Designing a nanobody against a Legionellaceae carrier domain-containing protein

The target is a carrier domain-containing protein from Legionellaceae: MLLERIQQTIGRIGLTDFPQDVHAQLEQGGLDSLMLALLIIELEREFKIKIPVMPLVKKHYESVATIEKYLIDLGAK

The starting nanobody, numbered sequentially rather than by an antibody scheme, is: QVQLQESGGGLVQPGGSLRLSCAASGFTFSDYPMSWVRQAPGEGREWVSYINSDSSRIYYADSVKGRFTIARDNVKNTLYLLMDSLKSDDTAVYYCARLDLLNLDDDTLIPIIVWGQGTQVTVSS

Here is the predicted structure of the unmutated complex.
Amino acid sequence: MLLERIQQTIGRIGLTDFPQDVHAQLEQGGLDSLMLALLIIELEREFKIKIPVMPLVKKHYESVATIEKYLIDLGAK
Amino acid sequence: QVQLQESGGGLVQPGGSLRLSCAASGFTFSDYPMSWVRQAPGEGREWVSYINSDSSRIYYADSVKGRFTIARDNVKNTLYLLMDSLKSDDTAVYYCARLDLLNLDDDTLIPIIVWGQGTQVTVSS
């Protein structure tokens, strides 16, 4: 399941206090913009995809659910 | 000109130790958070550790927690990674990274990551 792999990836970057609700706002759980850049490195590694960062559009990363939708659109399996 | 130069890599046996250094120049080092990132052959980049500008926030990837220590010396403009209990899985090129952002508007930004040249760490018996 992509959701579980996304949640595990967030945990790997040290963001262990994020909400368990996949629709909860990750920024309120401590995912600031610099941590988001690190998360993108880890997501690319986990899913073996290239994620556009010029520019980075923050709304794709608002929650675990929106990340999943975006990664599916980029071709992650 | 912004420059990051890693050093201290090498060949070590499993269980060994290395200390990596990253000399920074061309910017106010104490203003920027820094990271170590590694890349093994045929793999994507793996985040290793993060330290903010005054060392008050430090994070480690689970794969290195308890074995690696990140530190910075804002007087000498140097970032360090002390690696203990090295394993073959730690074999990679290790990069020092300066982290920054350019905000374009409320919804978009460009992450600006300045990378060093990398230093090779090889752990083999």

All structures and binding effects described here come from prediction, not measurement.

Does pairing L109M with I110S in the binder's CDR3 loop improve binding, or is it a liability? Result: it's a predicted liability. In the starting design, Leu109 rests against target Leu56 and Lys58 and shares a backbone hydrogen bond with Leu56, while Ile110 lies on target Pro55. The variant cannot be placed reliably on the target, and neither substitution can be blamed alone.

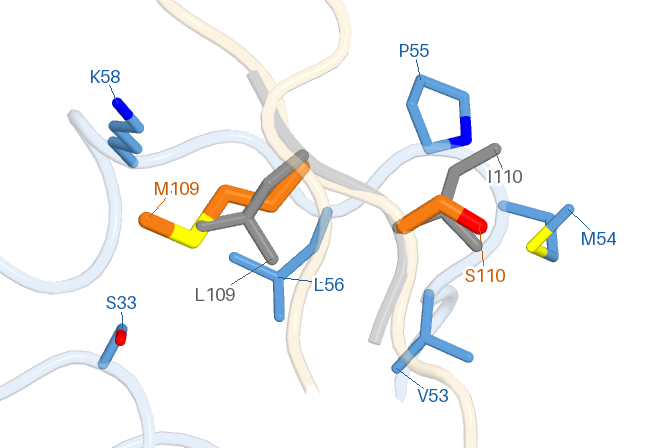
L109M and I110S near target Pro55, Leu56 and Lys58, with old side chains gray, new ones orange and target residues blue. Each close-up shows one of several predicted models, with close polar atoms joined by dashes; some don't hold up in repeat predictions, and the text doesn't count them.

Does the CDR3 variant I112P bind less or more avidly than the starting design? Result: less avidly, the prediction says. Ile112 has no consistent target contact and the variant has no dependable pose, so contacts don't explain the loss. Proline may restrict the loop's shape.

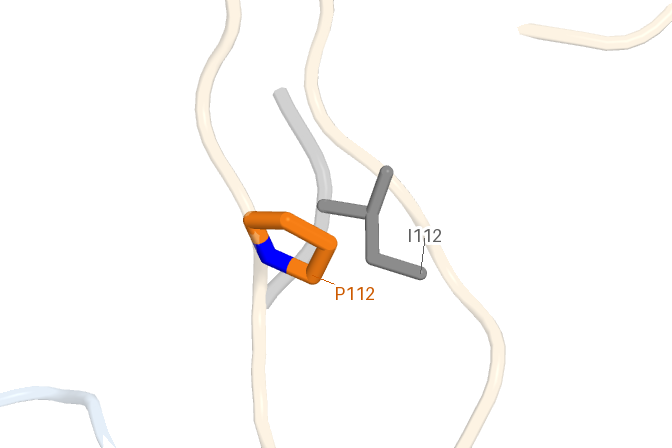
I112P, with no target residue close enough to draw.

Do Y59F in CDR2 and D107G in CDR3 together weaken or strengthen binding? Result: they weaken predicted binding. Tyr59 only grazes target Ile13, Gly14 and Met35, while Asp107 bonds backbone to backbone with target Lys58. Glycine could keep that bond but might loosen the loop. With the variant's placement uncertain, this cannot be separated from the loss of the tyrosine hydroxyl.

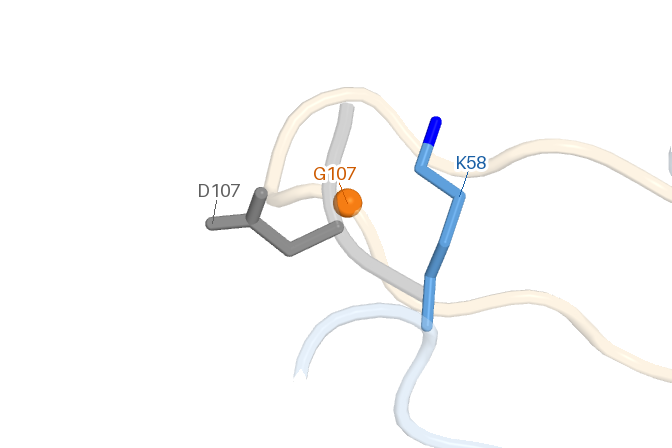
D107G beside target Lys58.

Is Y50P in CDR2 with P111G in CDR3 a help, a hindrance, or neither? Result: a predicted hindrance, so the starting design stays. Tyr50 leans on target Leu38, and Pro111 on target Val53 and Leu56. Both replacements offer less surface to these hydrophobic residues, a plausible cost, though no trustworthy pose emerges to show it.

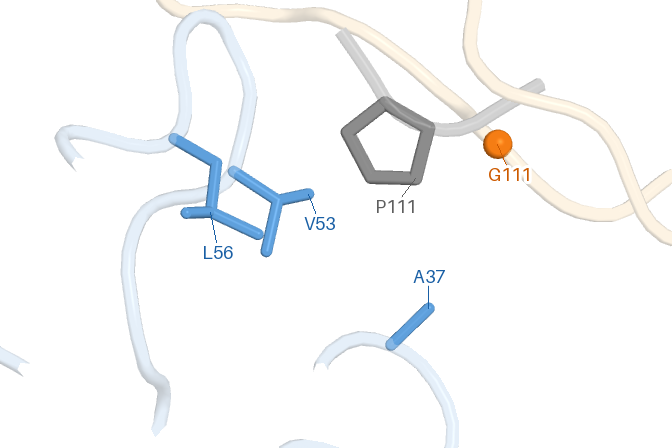
P111G near target Ala37, Val53 and Leu56, with the variant laid onto the earlier design's pose.

Does combining L109M and P111I in CDR3 improve binding, or is it a liability? Result: it greatly improves predicted binding, and both substitutions carry forward. Met109 keeps the leucine's contacts and also reaches target Ser33. Ile111 keeps target Val53, trades Leu56 for Ala37, and adds a backbone-to-backbone hydrogen bond with Val53.

Unlike proline, isoleucine has a backbone NH to donate, which may help fasten the loop. Elsewhere, binder Tyr59 settles against target Leu34 and Met35, and binder Asp62 bonds to the backbone of target Arg12, while binder Trp47, Tyr50 and Leu101 give up some packing. This round alone cannot divide the credit.

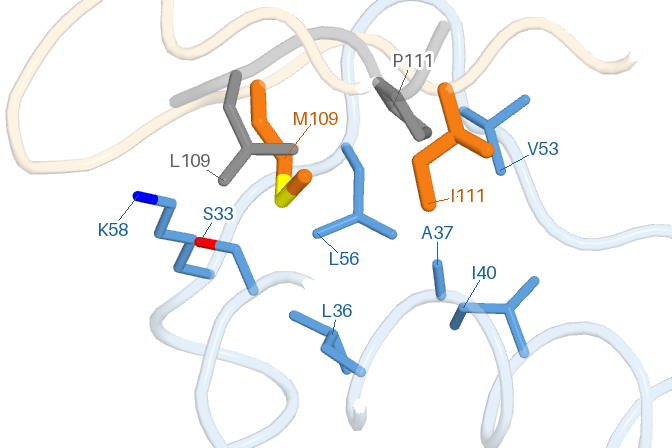
L109M and P111I among target Ser33, Ala37, Val53, Leu56 and Lys58.

With L99W and L101Q in CDR3, does the nanobody bind less or more avidly than the best design so far? Result: far less avidly, as modelled. Leu99 only brushes the target, whereas Trp99 presses on its Leu34, Ala37, Leu38 and Ile41. Position 101 exchanges packing on target Leu34 for a hydrogen bond to Ser33. However, binder Ile111 loses its bond to target Val53, and binder Ile112 leaves target Met54. The bulky ring may gain its contacts by displacing the rest of the loop.

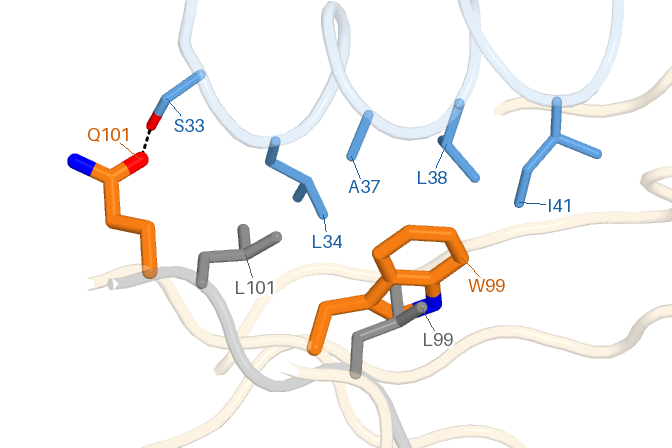
L99W and L101Q with target Ser33, Leu34, Ala37, Leu38 and Ile41.

Does I110S on its own weaken or strengthen binding? Result: neither; predicted binding is steady, and Ile110 stays. Isoleucine touches target Met54 and Pro55, and serine keeps only Met54, while binder Ile111 picks up target Leu56. A large hydrophobic side chain seems dispensable at 110 in this design.

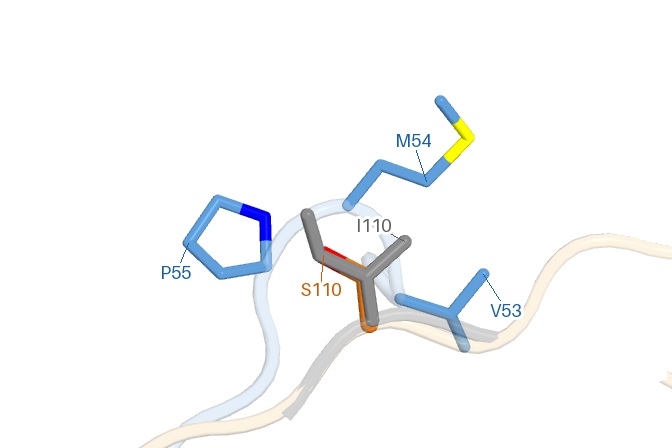
I110S beside target Val53, Met54 and Pro55.

What is the verdict on M109E in CDR3: a help, a hindrance, or neither? Result: a large predicted hindrance. Glutamate retains the contacts with target Leu56 and Lys58, replaces packing on Ser33 with a hydrogen bond, and adds a salt bridge to Lys58. That looks attractive, but stripping water from a charged group may cost more than these bonds repay in a spot that suits methionine.

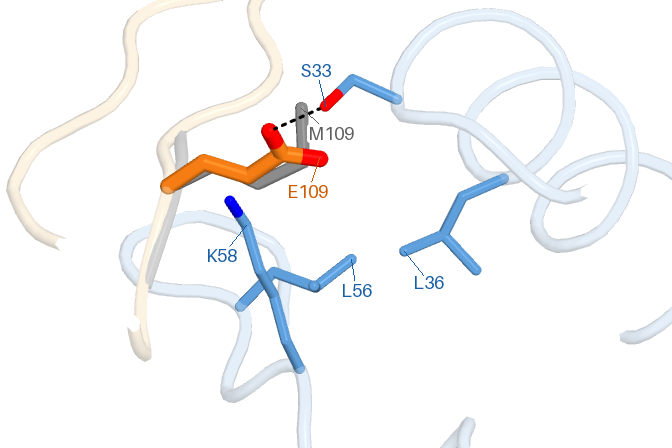
M109E with target Ser33, Leu36, Leu56 and Lys58.

Does Y50W in CDR2 improve binding, or is it a liability? Result: it's a liability in the prediction. Either ring lies against target Leu34, but the neighbors change. Binder Trp47 loses target Ile13 and gains Ile41, binder Tyr59 loses target Leu34, and binder Asp62 no longer bonds to target Arg12. The larger ring probably disturbs the surrounding fit.

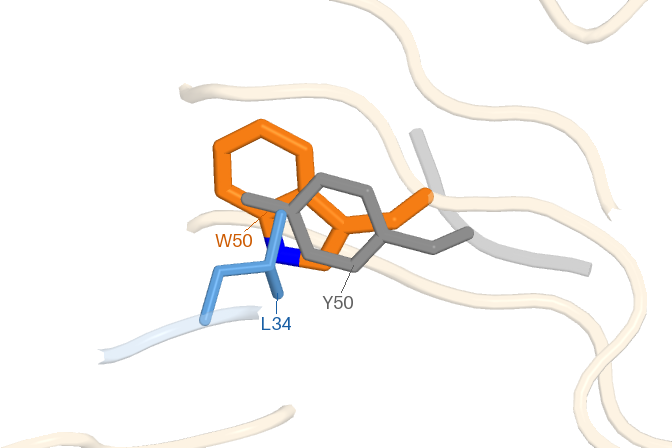
Y50W beside target Leu34.

Does the CDR3 variant with L99I and I110S bind less or more avidly than the best design so far? Result: about equally avidly by prediction, and neither substitution is kept. Ile99, like leucine, only skims the target's helix around Leu38. Ser110 again holds target Met54 and lets go of Pro55, apparently at little cost.

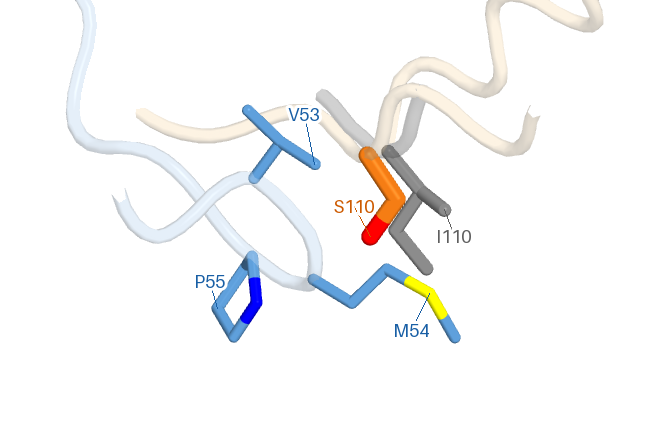
I110S with target Val53, Met54 and Pro55.

Does D106E in CDR3 weaken or strengthen binding? Result: neither; computed binding holds level, and Asp106 remains. Both acids make only glancing contact with target Lys58, so lengthening the side chain while keeping its charge seems to offer little.

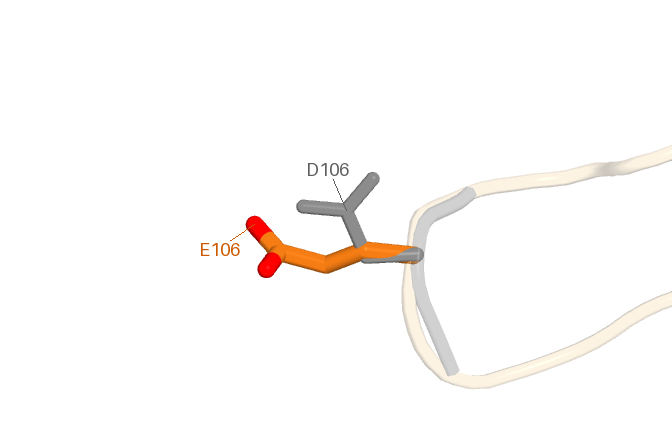
D106E, with no target residue near enough to show.

Is L104D in CDR3 a help, a hindrance, or neither for binding? Result: a predicted help, and it joins the best design so far. Leu104 hardly reaches target Pro55, whereas Asp104 makes a hydrogen bond to target Ser33 and a salt bridge with Lys58. An underused hydrophobic residue becomes a complementary polar one, which likely explains the gain. Nearby, binder Asp105 replaces Asn103 as a hydrogen-bond partner of target Lys58, binder Leu99 meets target Ala37, and binder Leu101 moves from target Leu34 to Ser33.

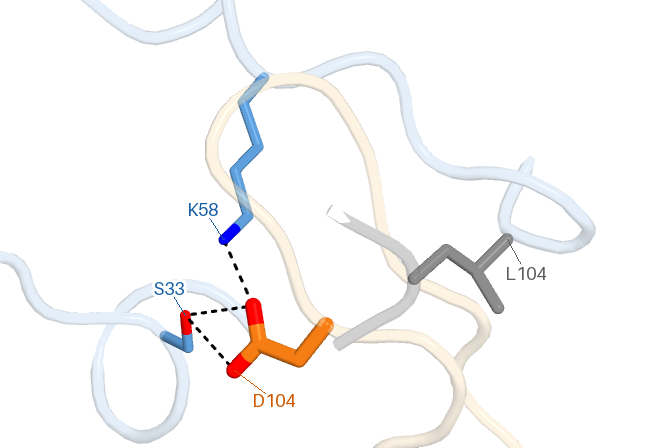
L104D with target Ser33 and Lys58, the old binder laid onto the new pose.

Does Y50L in CDR2 plus D105G in CDR3 improve binding, or is it a liability? Result: it's a computed liability. Leu50 keeps target Leu34 and adds Leu38, but Gly105 lacks the aspartate's backbone hydrogen bond to target Lys58. Binder Asp104 also loses its bond to target Ser33, and binder Glu46 its salt bridge with target Arg45. These polar losses may outweigh the added packing, though either substitution could be responsible.

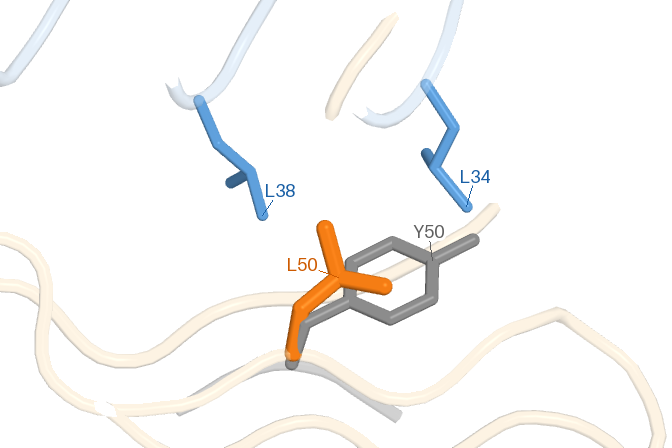
Y50L beside target Leu34 and Leu38.

With L101T and I111V in CDR3, is binding less or more avid than in the best design so far? Result: less avid, as predicted. Leu101 sits against target Ser33, which Thr101 merely grazes. Val111 preserves the isoleucine's contacts with target Ala37 and Val53, backbone bond included. Both side chains shrink, so looser packing at either site could be the cause.

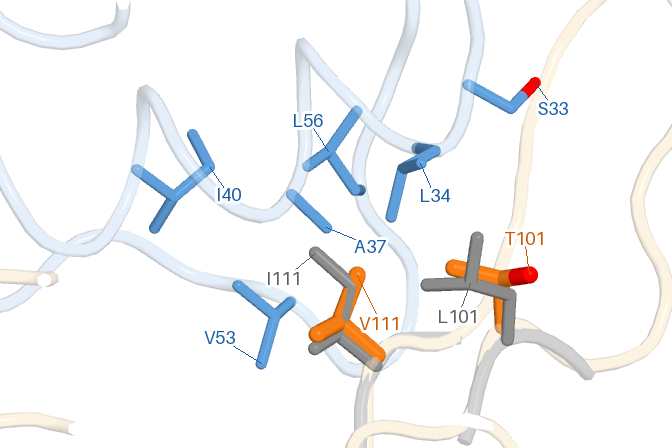
L101T and I111V near target Ser33, Ala37 and Val53.

Does D105R in CDR3 weaken or strengthen binding? Result: it sharply weakens modelled binding. Asp105's backbone hydrogen bond to target Lys58 disappears, and arginine finds no lasting partner. Binder Asp104 loses its links to target Ser33 and Lys58, and binder Met109 slips off target Leu36. A positive charge near the lysine plausibly unsettles this whole polar cluster.

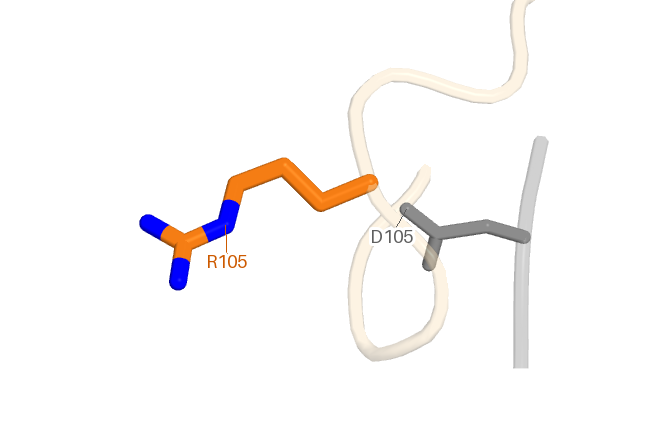
D105R, with the old binder laid onto the new pose and no target residue close enough to draw.

What is the verdict on I111P, which restores the starting residue: a help, a hindrance, or neither? Result: a major predicted hindrance. Proline touches target Val53 and Leu56 but gives up Ala37 and the backbone bond to Val53. Binder Ile112 also loses target Met54. Because Met109 is still present, this round isolates the value of Ile111 and supports the idea that its backbone NH matters.

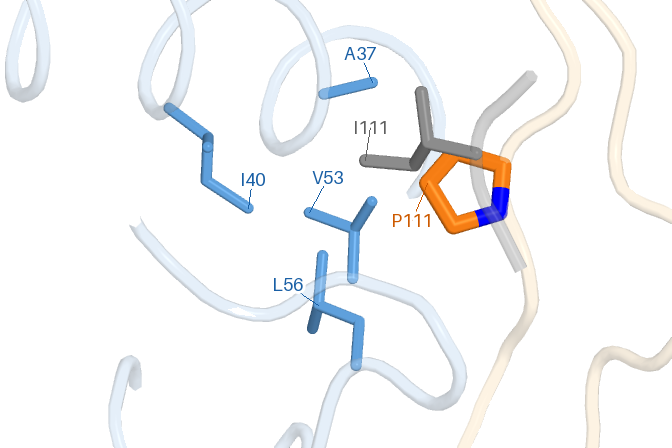
I111P among target Ala37, Ile40, Val53 and Leu56.

Does D105I in CDR3 improve binding, or is it a liability? Result: it's a severe liability in the prediction. Isoleucine loses the backbone hydrogen bond to target Lys58 and makes no stable contact, although binder Asp104 keeps its bonds. Charge repulsion therefore cannot be the whole story at 105. Since the glycine, arginine and isoleucine variants all fall behind, aspartate itself seems to suit this spot.

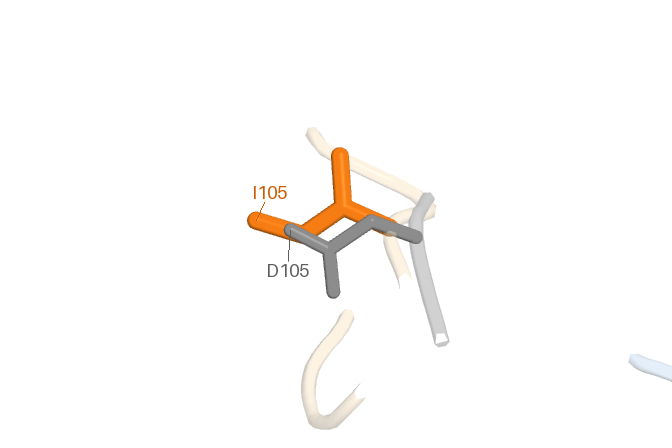
D105I, with no target residue within drawing distance.

Does the CDR3 variant with D107Q and I113F bind less or more avidly than the best design so far? Result: about equally avidly, as computed, so neither is adopted. Gln107 keeps the backbone-to-backbone bond with target Lys58, which needs no particular side chain. Phe113 covers target Ile41 as isoleucine does, one hydrophobic group standing in for another.

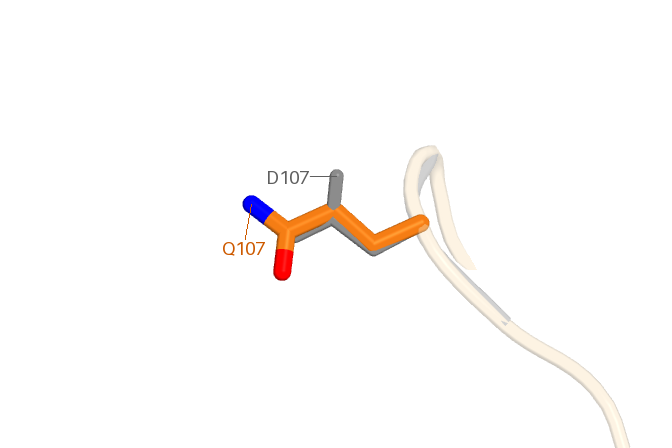
D107Q, with no target residue close enough to appear.

Does I113D in CDR3 weaken or strengthen binding? Result: it greatly weakens predicted binding. Ile113 rests on target Ile41, and with aspartate there the nanobody has no convincing pose. A charged group is probably a poor partner for a surface that accepts isoleucine or phenylalanine.

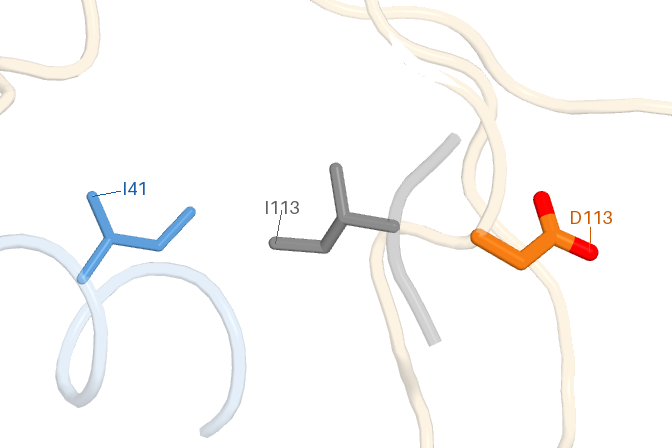
I113D beside target Ile41, with the variant laid onto the earlier design's pose.

The best design overall carries L104D, L109M and P111I, and is predicted to bind far better than the start, with a confidently modelled interface: QVQLQESGGGLVQPGGSLRLSCAASGFTFSDYPMSWVRQAPGEGREWVSYINSDSSRIYYADSVKGRFTIARDNVKNTLYLLMDSLKSDDTAVYYCARLDLLNDDDDTMIIIIVWGQGTQVTVSS

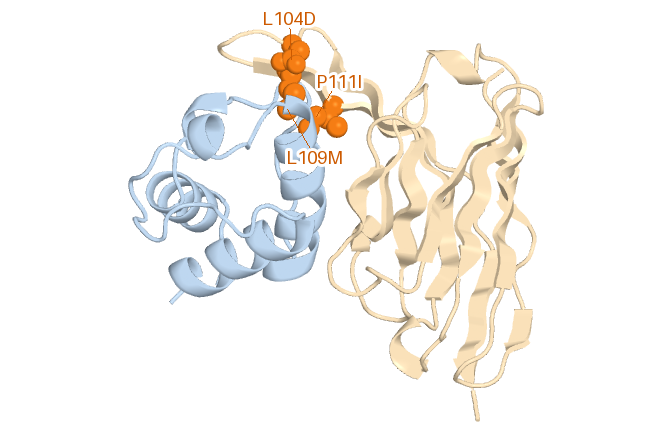
The final complex, with the target pale blue, the binder pale orange and the side chains changed by L104D, L109M and P111I as orange spheres.

Against this target, the predictions favor a CDR3 that runs along the stretch from Val53 to Lys58, held by backbone hydrogen bonds from binder positions 107, 109 and 111. They favor hydrophobic side chains at alternating positions: methionine at 109 against target Leu36 and Leu56, isoleucine at 111 against target Ala37 and Val53, and isoleucine or phenylalanine at 113 against target Ile41. Aspartates fit best at binder positions 104 and 105, near target Ser33 and Lys58, while positions 106, 107 and 110 tolerate some change.

Outside CDR3, binder Trp47, Tyr50 and Tyr59 cover the target's hydrophobic Ile13, Leu34, Met35 and Leu38, and binder Glu46 and Arg57 form salt bridges with target Arg45 and Asp32, respectively. Of these binder positions, only 50 and 59 are varied, and no variant improves on the tyrosines.

The predictions disfavor proline at binder position 111 or 112, an acid at 109 or 113, replacing Asp105, and tryptophan at 50. Paired substitutions also suggest caution about enlarging 99 or shrinking 101 and 111. Added contacts alone are a poor guide: the favored designs match each side chain to the local chemistry while keeping the loop's backbone bonds intact.